Substitutions in a Nanobody Facing Ribonuclease VapC

The target is ribonuclease VapC from an Acidobacteriota bacterium, and the binder is a nanobody; residues are numbered sequentially along each chain shown.

Target, ribonuclease VapC: MSVGRKPSVSSPVVLDTSAIVALLDEEPGADLVRSVIFNAAISAVTLAEAYSILSKRGQDGIAALSEIRFAIEHVIPFTEDQAETAGALRGPTKHAGLSLGDRACIALAIALGVELYTADRIWATLNLPCTIKLIR
Binder, starting nanobody: QVQLQESGGGLVQPGGSLRLSCAASGSISRFNSLGWYRQDPGKGRELVALITREGRALYAGSVKGRFTISRDNAKNTVYLEMSSLKPEDTAVYYCNANRANRELIGEQFWGQGTQVTVSS

This is the structural model for those sequences.
Amino acid sequence: MSVGRKPSVSSPVVLDTSAIVALLDEEPGADLVRSVIFNAAISAVTLAEAYSILSKRGQDGIAALSEIRFAIEHVIPFTEDQAETAGALRGPTKHAGLSLGDRACIALAIALGVELYTADRIWATLNLPCTIKLIR
Amino acid sequence: QVQLQESGGGLVQPGGSLRLSCAASGSISRFNSLGWYRQDPGKGRELVALITREGRALYAGSVKGRFTISRDNAKNTVYLEMSSLKPEDTAVYYCNANRANRELIGEQFWGQGTQVTVSS
Repeated sequence: MSVGRKPSVSSPVVLDTSAIVALLDEEPGADLVRSVIFNAAISAVTLAEAYSILSKRGQDGIAALSEIRFAIEHVIPFTEDQAETAGALRGPTKHAGLSLGDRACIALAIALGVELYTADRIWATLNLPCTIKLIR
Repeated sequence: QVQLQESGGGLVQPGGSLRLSCAASGSISRFNSLGWYRQDPGKGRELVALITREGRALYAGSVKGRFTISRDNAKNTVYLEMSSLKPEDTAVYYCNANRANRELIGEQFWGQGTQVTVSS
């Protein structure tokens, strides 16, 4: 990296569950997630969701997640401040069907002031106080 | 209204060290994160490092192992200790603070910037 800076590649970002699954399943957007995963942070709630989804695939799913878990440097605890933000997000996001886990992820991105990467296009329509980056 | 004031920038040779300071006009404990960005002329700002209220530090890959962010709540100050500086680290460095509230208004606060120049 001797020539200029690549902010979108080297900067810390937040990933949601759909971005993680896209990487594991080689969906469209997987290459973008792979390019940022070593500087990514995720909510502990996002990690719980990913394990829940992949545990239904048995030992192969758990093993696959464990491999990418090793690449994710920061798993951020879900704090009381984040819980307040996640709670406040329910009204503005209810029409889009965002779960508590989705709102926890958004709360983390707001708290850190960083971009949130997701495959879910409806998040970009919600006028959230964080920047949404669609992976596909 | 919170004001952020950077200091500590300057001219340094490759391999050298600098410590940037960012003094806030009010309590920094109310921010969810504090950080440092840098910017080349004509380009967007790049996140260099941030530190959470709980003290967890996150870094851009290009500075991991060379830069350390820290905070001192009693002095309302955030620091960036830079070592092993390279010409590529030359930029204007900006202090940044982020706050979310229950009304979901994301607030960002910025300092005026301090120049760091790494040149032989």

Every structure and every statement about binding below comes from computation, not from laboratory measurement.

The first candidate carried p.Ser33Leu in CDR1, p.Leu58Ile in CDR2 and p.Leu104Pro in CDR3. It was predicted to bind far more weakly than the starting design, which remained the baseline. In that design, the binder's Ser33 side chain hydrogen-bonded to the backbone of the target's Ala111 and Leu112, Leu58 lay against Pro12 and His74, and Leu104 rested on Ala88, Leu89 and Pro92. The model found no dependable placement for the variant, so its new contacts cannot be read. One likely cost is at position 33, since a leucine side chain cannot form the hydrogen bonds that serine made. The three changes were not separated.

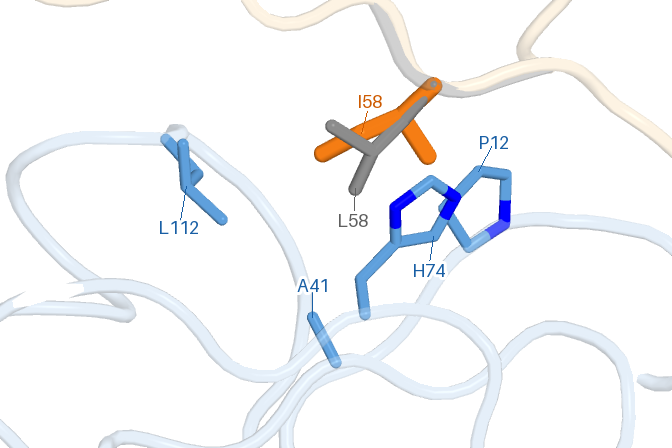
Binder substitution p.Leu58Ile laid onto the earlier design's pose, with the old side chain in gray, the new one in orange and target residues Pro12, Ala41, His74 and Leu112 in blue. The close-ups each come from a single predicted structure, whose polar contacts are dashed; only those that persist from model to model count as bonds in the text.

The second candidate combined p.Asn32Thr in CDR1 with p.Leu50Ile in CDR2. This pair was predicted to bind far more tightly than the baseline, and both substitutions were carried forward. The binder's Asn32 had packed on the target's Ala111 alone. Thr32 touched both Asp81 and Ala111, and its side chain hydrogen-bonded to the backbone of Ala111. Residue 50 kept its contact with Leu112 after the change from one apolar side chain to another of the same size. The added polar contact at position 32 may have helped, but the pair was tested only together.

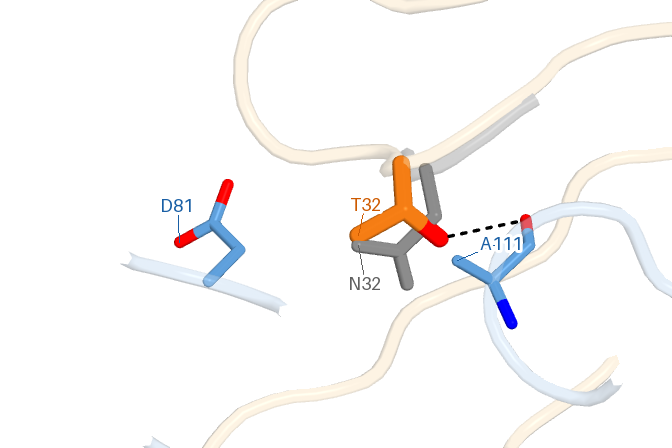
Binder substitution p.Asn32Thr beside target residues Asp81 and Ala111.

With threonine at 32 and isoleucine at 50 in place, the third candidate introduced p.Ile50Trp in CDR2 and p.Asn101Ile in CDR3. Its predicted binding was far weaker, and the baseline stood. Ile50 had been packing on the target's Leu112, while Asn101 made only a light contact with Thr85. No reliable pose emerged for the variant. Tryptophan is much larger than isoleucine, so crowding near Leu112 is a plausible cause, though the change at 101 may also have contributed.

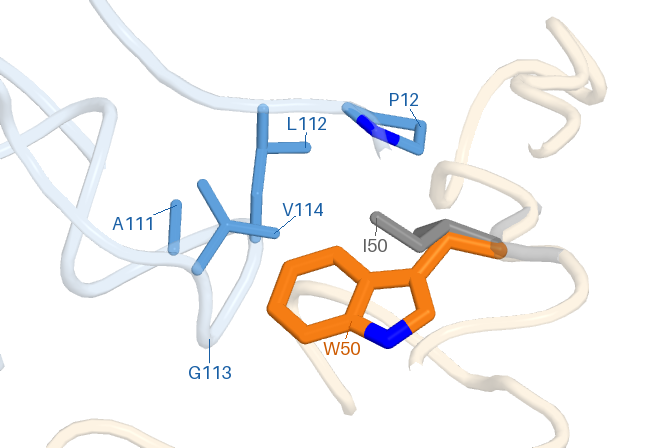
Binder substitution p.Ile50Trp laid onto the earlier design's pose, near target residues Pro12, Ala111, Leu112, Gly113 and Val114.

The fourth candidate brought together p.Ala57Gly in CDR2 with p.Asn98Leu and p.Gln108Arg in CDR3. Compared with the baseline, it was predicted to bind far more weakly, and none of the three was kept. All three original residues had made only slight contacts: Ala57 with the target's His74, Asn98 with the stretch from Ile110 to Gly113, and Gln108 with Gly113. The variant could not be placed with confidence. Leucine removed the polar group at position 98, which may have mattered beside that stretch, but such light contacts do not explain so large a predicted loss.

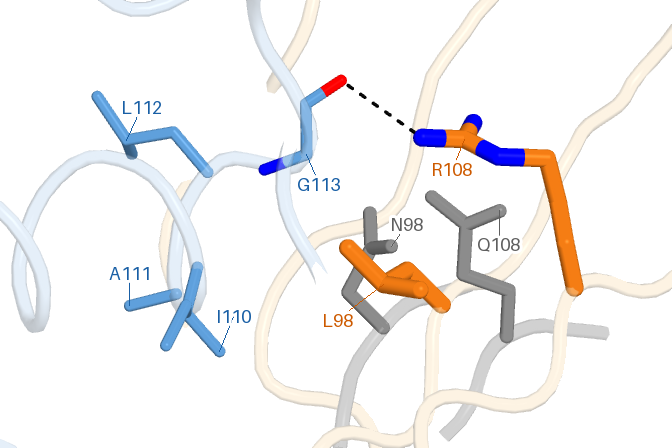
Binder substitutions p.Asn98Leu and p.Gln108Arg near target residues Ile110, Ala111, Leu112 and Gly113.

The fifth candidate made three changes in CDR3: p.Asn98Arg, p.Glu103Ser and p.Gly106Ile. It was predicted to bind more tightly than the baseline, by a plain margin, and all three joined the design. Where Asn98 had only grazed the target, the Arg98 side chain hydrogen-bonded to the backbone of Ile110 and packed on Gly113. Ile106 settled against Pro129, which Gly106 had touched only lightly. Residue 103 had no lasting contact before or after. Elsewhere, the binder's Thr32 lost its hydrogen bond to Ala111. The new polar contact at 98 and apolar contact at 106 may together have outweighed that loss, but their shares are unknown.

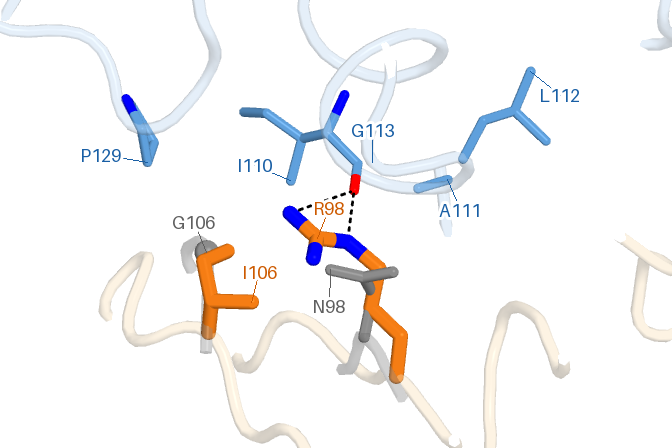
Binder substitutions p.Asn98Arg and p.Gly106Ile near target residues Ile110, Ala111, Leu112, Gly113 and Pro129.

On this updated baseline, the sixth candidate placed phenylalanine at two positions, p.Ile50Phe in CDR2 and p.Leu104Phe in CDR3. The prediction was far weaker binding, so isoleucine and leucine stayed. Ile50 had been packing on the target's Leu112, and Leu104 on the helical residues Ala88 and Leu89. The model did not settle on a trustworthy pose. Both substitutions kept an apolar character while adding bulk, so size is a more likely problem than polarity. Which position suffered more cannot be told.

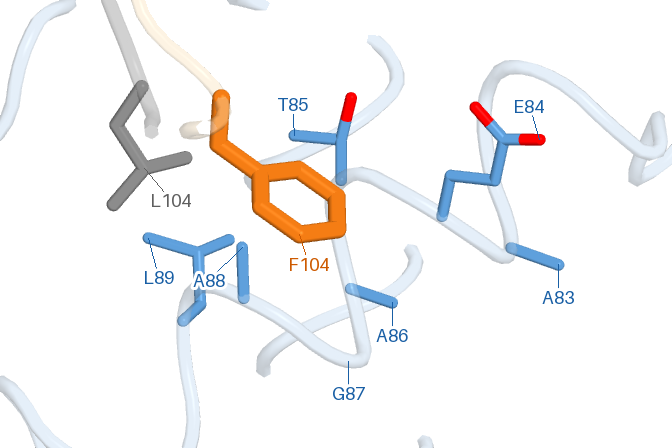
Binder substitution p.Leu104Phe laid onto the earlier design's pose, near target residues Ala83 to Leu89.

The seventh candidate paired p.Tyr59Ser in CDR2 with p.Leu104Ala in CDR3. It too was predicted to bind far more weakly, and the baseline was unchanged. The hydrogen bond from the binder's backbone at position 59 to the target's Asn39 survived, as it does not depend on the side chain. Ala104 kept contact with Leu89 but lost Ala88. The pose also shifted, and Ile106 came away from Pro129. The smaller apolar surface of alanine probably weakened the packing at 104, although a contribution from losing the tyrosine ring cannot be excluded.

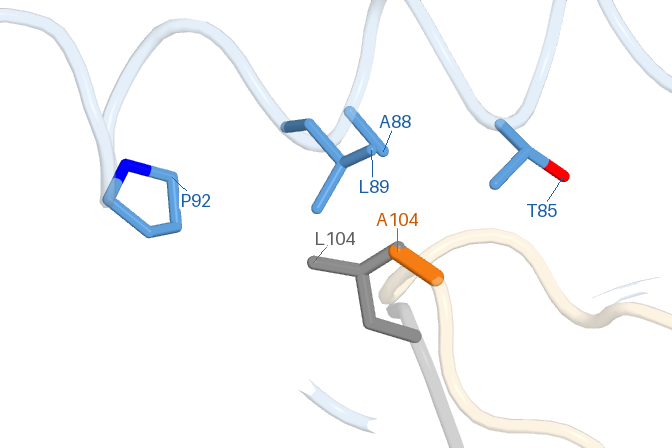
Binder substitution p.Leu104Ala near target residues Thr85, Ala88, Leu89 and Pro92.

The eighth candidate held two CDR2 changes, p.Arg53Lys and p.Leu58Thr. Far weaker binding was predicted, and neither was adopted. In the baseline, Arg53 formed a salt bridge with the target's Asp81, while Leu58 packed on Pro12 and His74. No firm pose was obtained for the variant. Lysine preserves the positive charge at 53, whereas threonine offers less apolar surface at 58. The latter is a reasonable suspect, but the test did not isolate it.

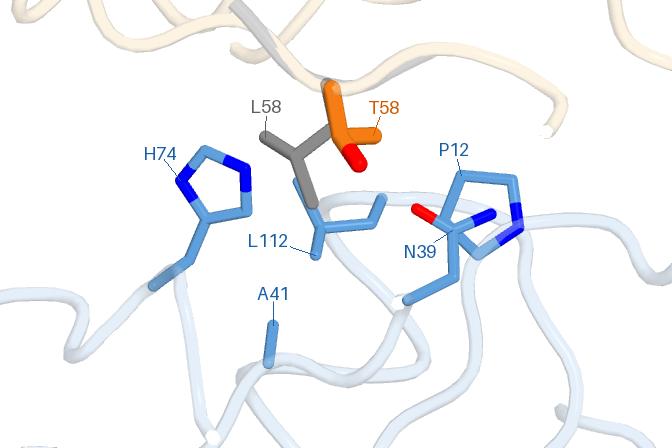
Binder substitution p.Leu58Thr laid onto the earlier design's pose, near target residues Pro12, Asn39, Ala41, His74 and Leu112.

The ninth candidate carried p.Leu58Tyr in CDR2 and p.Leu104Lys in CDR3. Against the baseline, its predicted binding was far weaker, and both leucines were retained. Leu58 had been lying on the target's Pro12 and His74, and Leu104 on Ala88 and Leu89. The variant's position on the target remained uncertain. Lysine would bring a positive charge to the apolar patch formed by Ala88 and Leu89, a likely penalty. Tyrosine is also bulkier than leucine, so position 58 may have added to the loss.

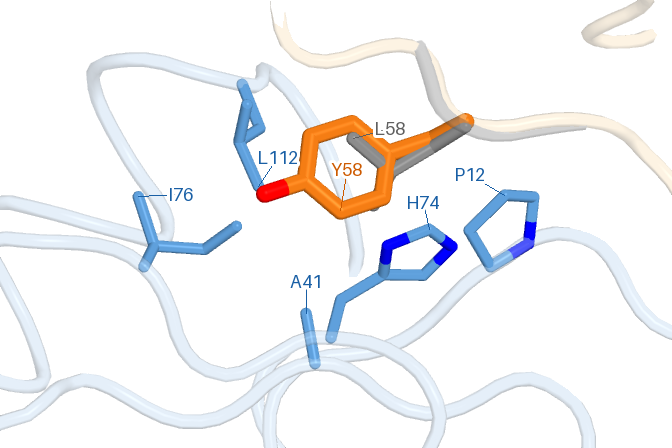
Binder substitution p.Leu58Tyr laid onto the earlier design's pose, near target residues Pro12, Ala41, His74, Ile76 and Leu112.

The tenth candidate tested two modest changes, p.Thr52Ser in CDR2 and p.Ile106Val in CDR3. Even so, it was predicted to bind far more weakly, and the baseline kept Thr52 and Ile106. Thr52 had made only a faint contact with the target's Leu112, while Ile106 packed on Pro129. The model offered no secure pose to compare. Each substitution trims a little bulk, but the known contacts do not account for so large a predicted drop.

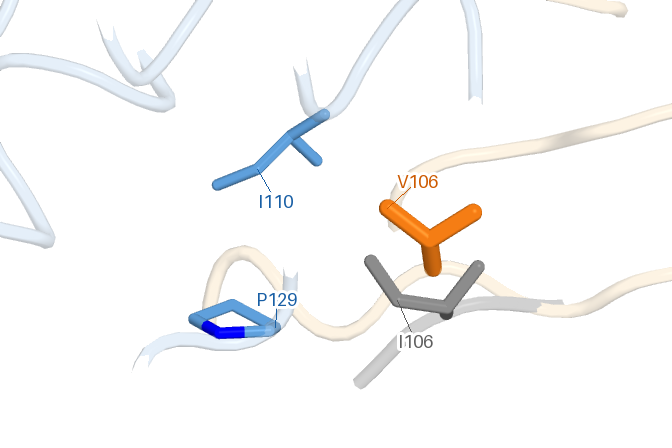
Binder substitution p.Ile106Val laid onto the earlier design's pose, near target residues Ile110 and Pro129.

The eleventh candidate combined p.Ser33Lys in CDR1, p.Arg56Lys in CDR2 and p.Ala100Val in CDR3. The outcome was far weaker predicted binding, and all three were set aside. In the baseline, the Ser33 side chain hydrogen-bonded to the backbone of the target's Ala111, Arg56 packed on Ile76, and Ala100 lightly touched Thr85 and Ile110. No pose could be trusted for the variant. The long, charged lysine at 33 may have been hard to accommodate where a small serine had been, but the other two changes leave the cause open.

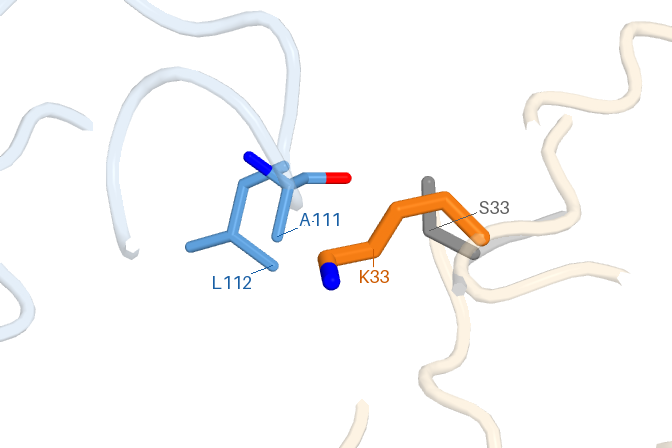
Binder substitution p.Ser33Lys laid onto the earlier design's pose, near target residues Ala111 and Leu112.

The twelfth candidate joined p.Ser33Gly in CDR1 to p.Tyr59Arg in CDR2. It was predicted to bind far more weakly than the baseline, which therefore stayed in place. Gly33 kept only a slight contact with the target's Ala111, and the hydrogen bond to that residue's backbone was gone. At position 59, the binder's backbone still hydrogen-bonded to Asn39. The loss at 33 follows from glycine having no side chain, and it may explain part of the decline; the effect of arginine at 59 was not tested separately.

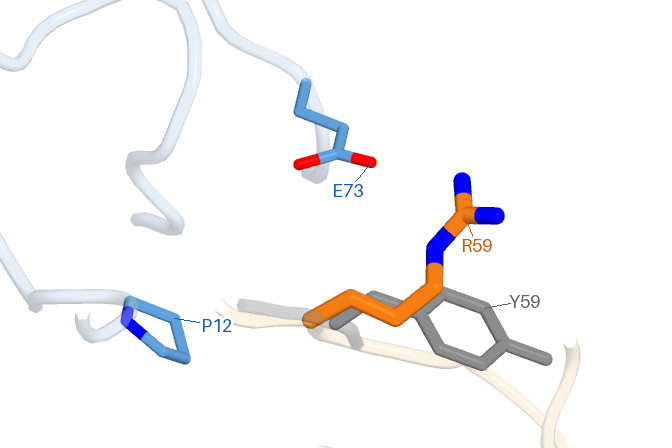
Binder substitution p.Tyr59Arg near target residues Pro12 and Glu73.

The thirteenth candidate contained p.Thr32Asn in CDR1, restoring the original residue there, and p.Arg56Ile in CDR2. It was predicted to bind more tightly, a plain gain over the baseline, and both substitutions were taken up. Thr32 had packed on the target's Asp81; Asn32 hydrogen-bonded to Asp81 and packed on Ala111. Arg56 had packed on Ile76 alone, whereas Ile56 reached His74, Ile76 and Pro77. The binder's backbone at Ala57 also gained a hydrogen bond to His74. An uncharged, apolar side chain probably suits the surface around Ile76 and Pro77, though the change at 32 shares any credit.

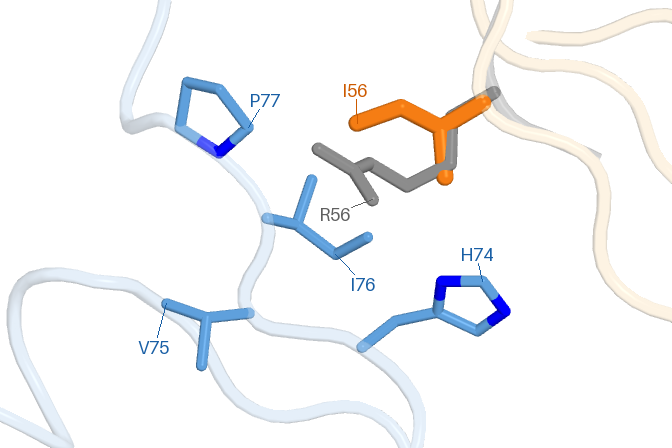
Binder substitution p.Arg56Ile near target residues His74, Val75, Ile76 and Pro77.

The fourteenth candidate introduced p.Ser33Asn in CDR1, p.Ile56Arg in CDR2 and p.Leu104Phe in CDR3. Far weaker binding was predicted, and the baseline was not altered. The binder also adopted a different pose. Asn33 hydrogen-bonded to the backbone of the target's Ile110 instead of Ala111, and Arg56 moved to Pro129 and the backbone of Leu128 and Cys130. Phe104 left the Ala88 and Leu89 patch for Pro12, Ala41, His74, Ile76 and Leu112. New contacts were plentiful, but they replaced the earlier arrangement, and no single substitution can be blamed.

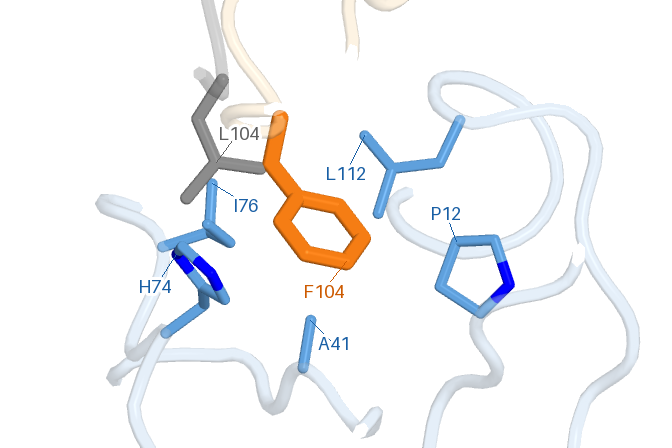
Binder substitution p.Leu104Phe, with the old binder laid onto the new pose, near target residues Pro12, Ala41, His74, Ile76 and Leu112.

The fifteenth candidate coupled p.Ile56Thr in CDR2 with p.Leu104Phe in CDR3. It was predicted to bind far more weakly, and the baseline again kept isoleucine and leucine. Thr56 still packed on the target's His74 and Ile76 but lost Pro77, in keeping with its smaller apolar surface. Phe104 held Ala88 and Leu89 and added Thr85 and Pro129. The contacts alone do not explain the size of the predicted loss, as phenylalanine touched more of the target than leucine had.

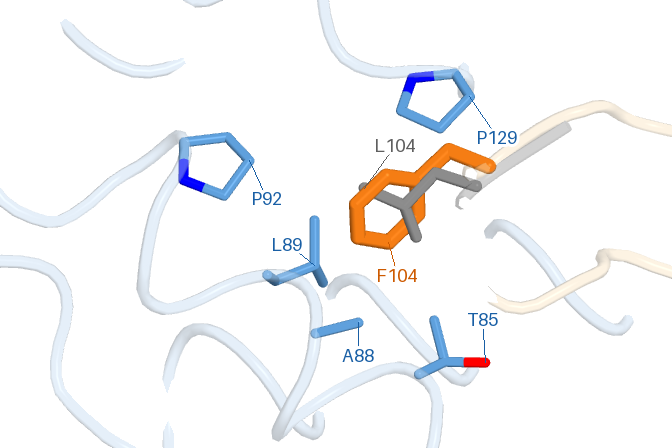
Binder substitution p.Leu104Phe near target residues Thr85, Ala88, Leu89, Pro92 and Pro129.

The best design overall was therefore the thirteenth candidate, predicted to bind far more tightly than the starting nanobody. It differs from the start by p.Leu50Ile, p.Arg56Ile, p.Asn98Arg, p.Glu103Ser and p.Gly106Ile, with Asn32 back in its original form.

Final design: QVQLQESGGGLVQPGGSLRLSCAASGSISRFNSLGWYRQDPGKGRELVAIITREGIALYAGSVKGRFTISRDNAKNTVYLEMSSLKPEDTAVYYCNARRANRSLIIEQFWGQGTQVTVSS

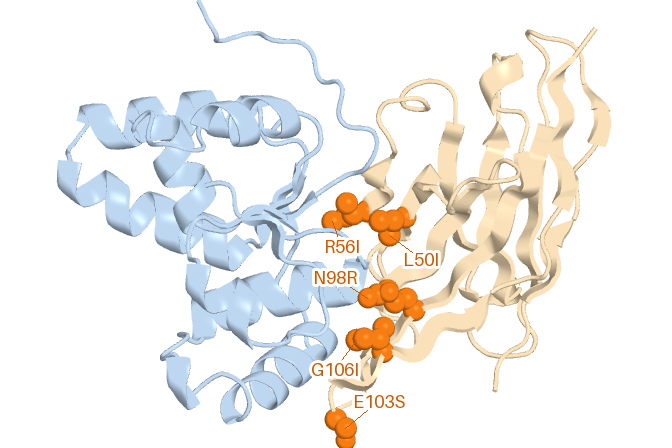
The whole final complex, with the target in pale blue, the binder in pale orange and the side chains that differ from the start shown as orange spheres.

For this target, the predictions favor a binder with medium-sized apolar side chains at several separate points. Leucine at 104 suits Ala88 and Leu89: proline, alanine, lysine and phenylalanine all accompanied large predicted losses, though always alongside other changes. Leucine at 58 serves Pro12 and His74, and isoleucine, threonine and tyrosine fared no better there, with the same caution. Isoleucine at 50 fits beside Leu112, where the larger aromatic residues are best avoided. Isoleucine at 56 covers His74, Ile76 and Pro77, and isoleucine at 106 meets Pro129.

Polar groups are favored at fewer, more specific places. Serine at 33 hydrogen-bonds to the backbone of Ala111, and leucine, lysine, glycine and asparagine all appeared in candidates with much weaker predicted binding. Arginine at 98 reaches the backbone of Ile110, while arginine at 53 pairs with Asp81 and lysine at 64 with Glu73. Position 32 accepted either threonine or asparagine in improved candidates, so a small polar residue near Asp81 and Ala111 seems suitable. The predictions advise against added bulk at 50, charge at 104 and loss of the serine at 33, but because every candidate combined several substitutions, these remain working preferences rather than isolated effects.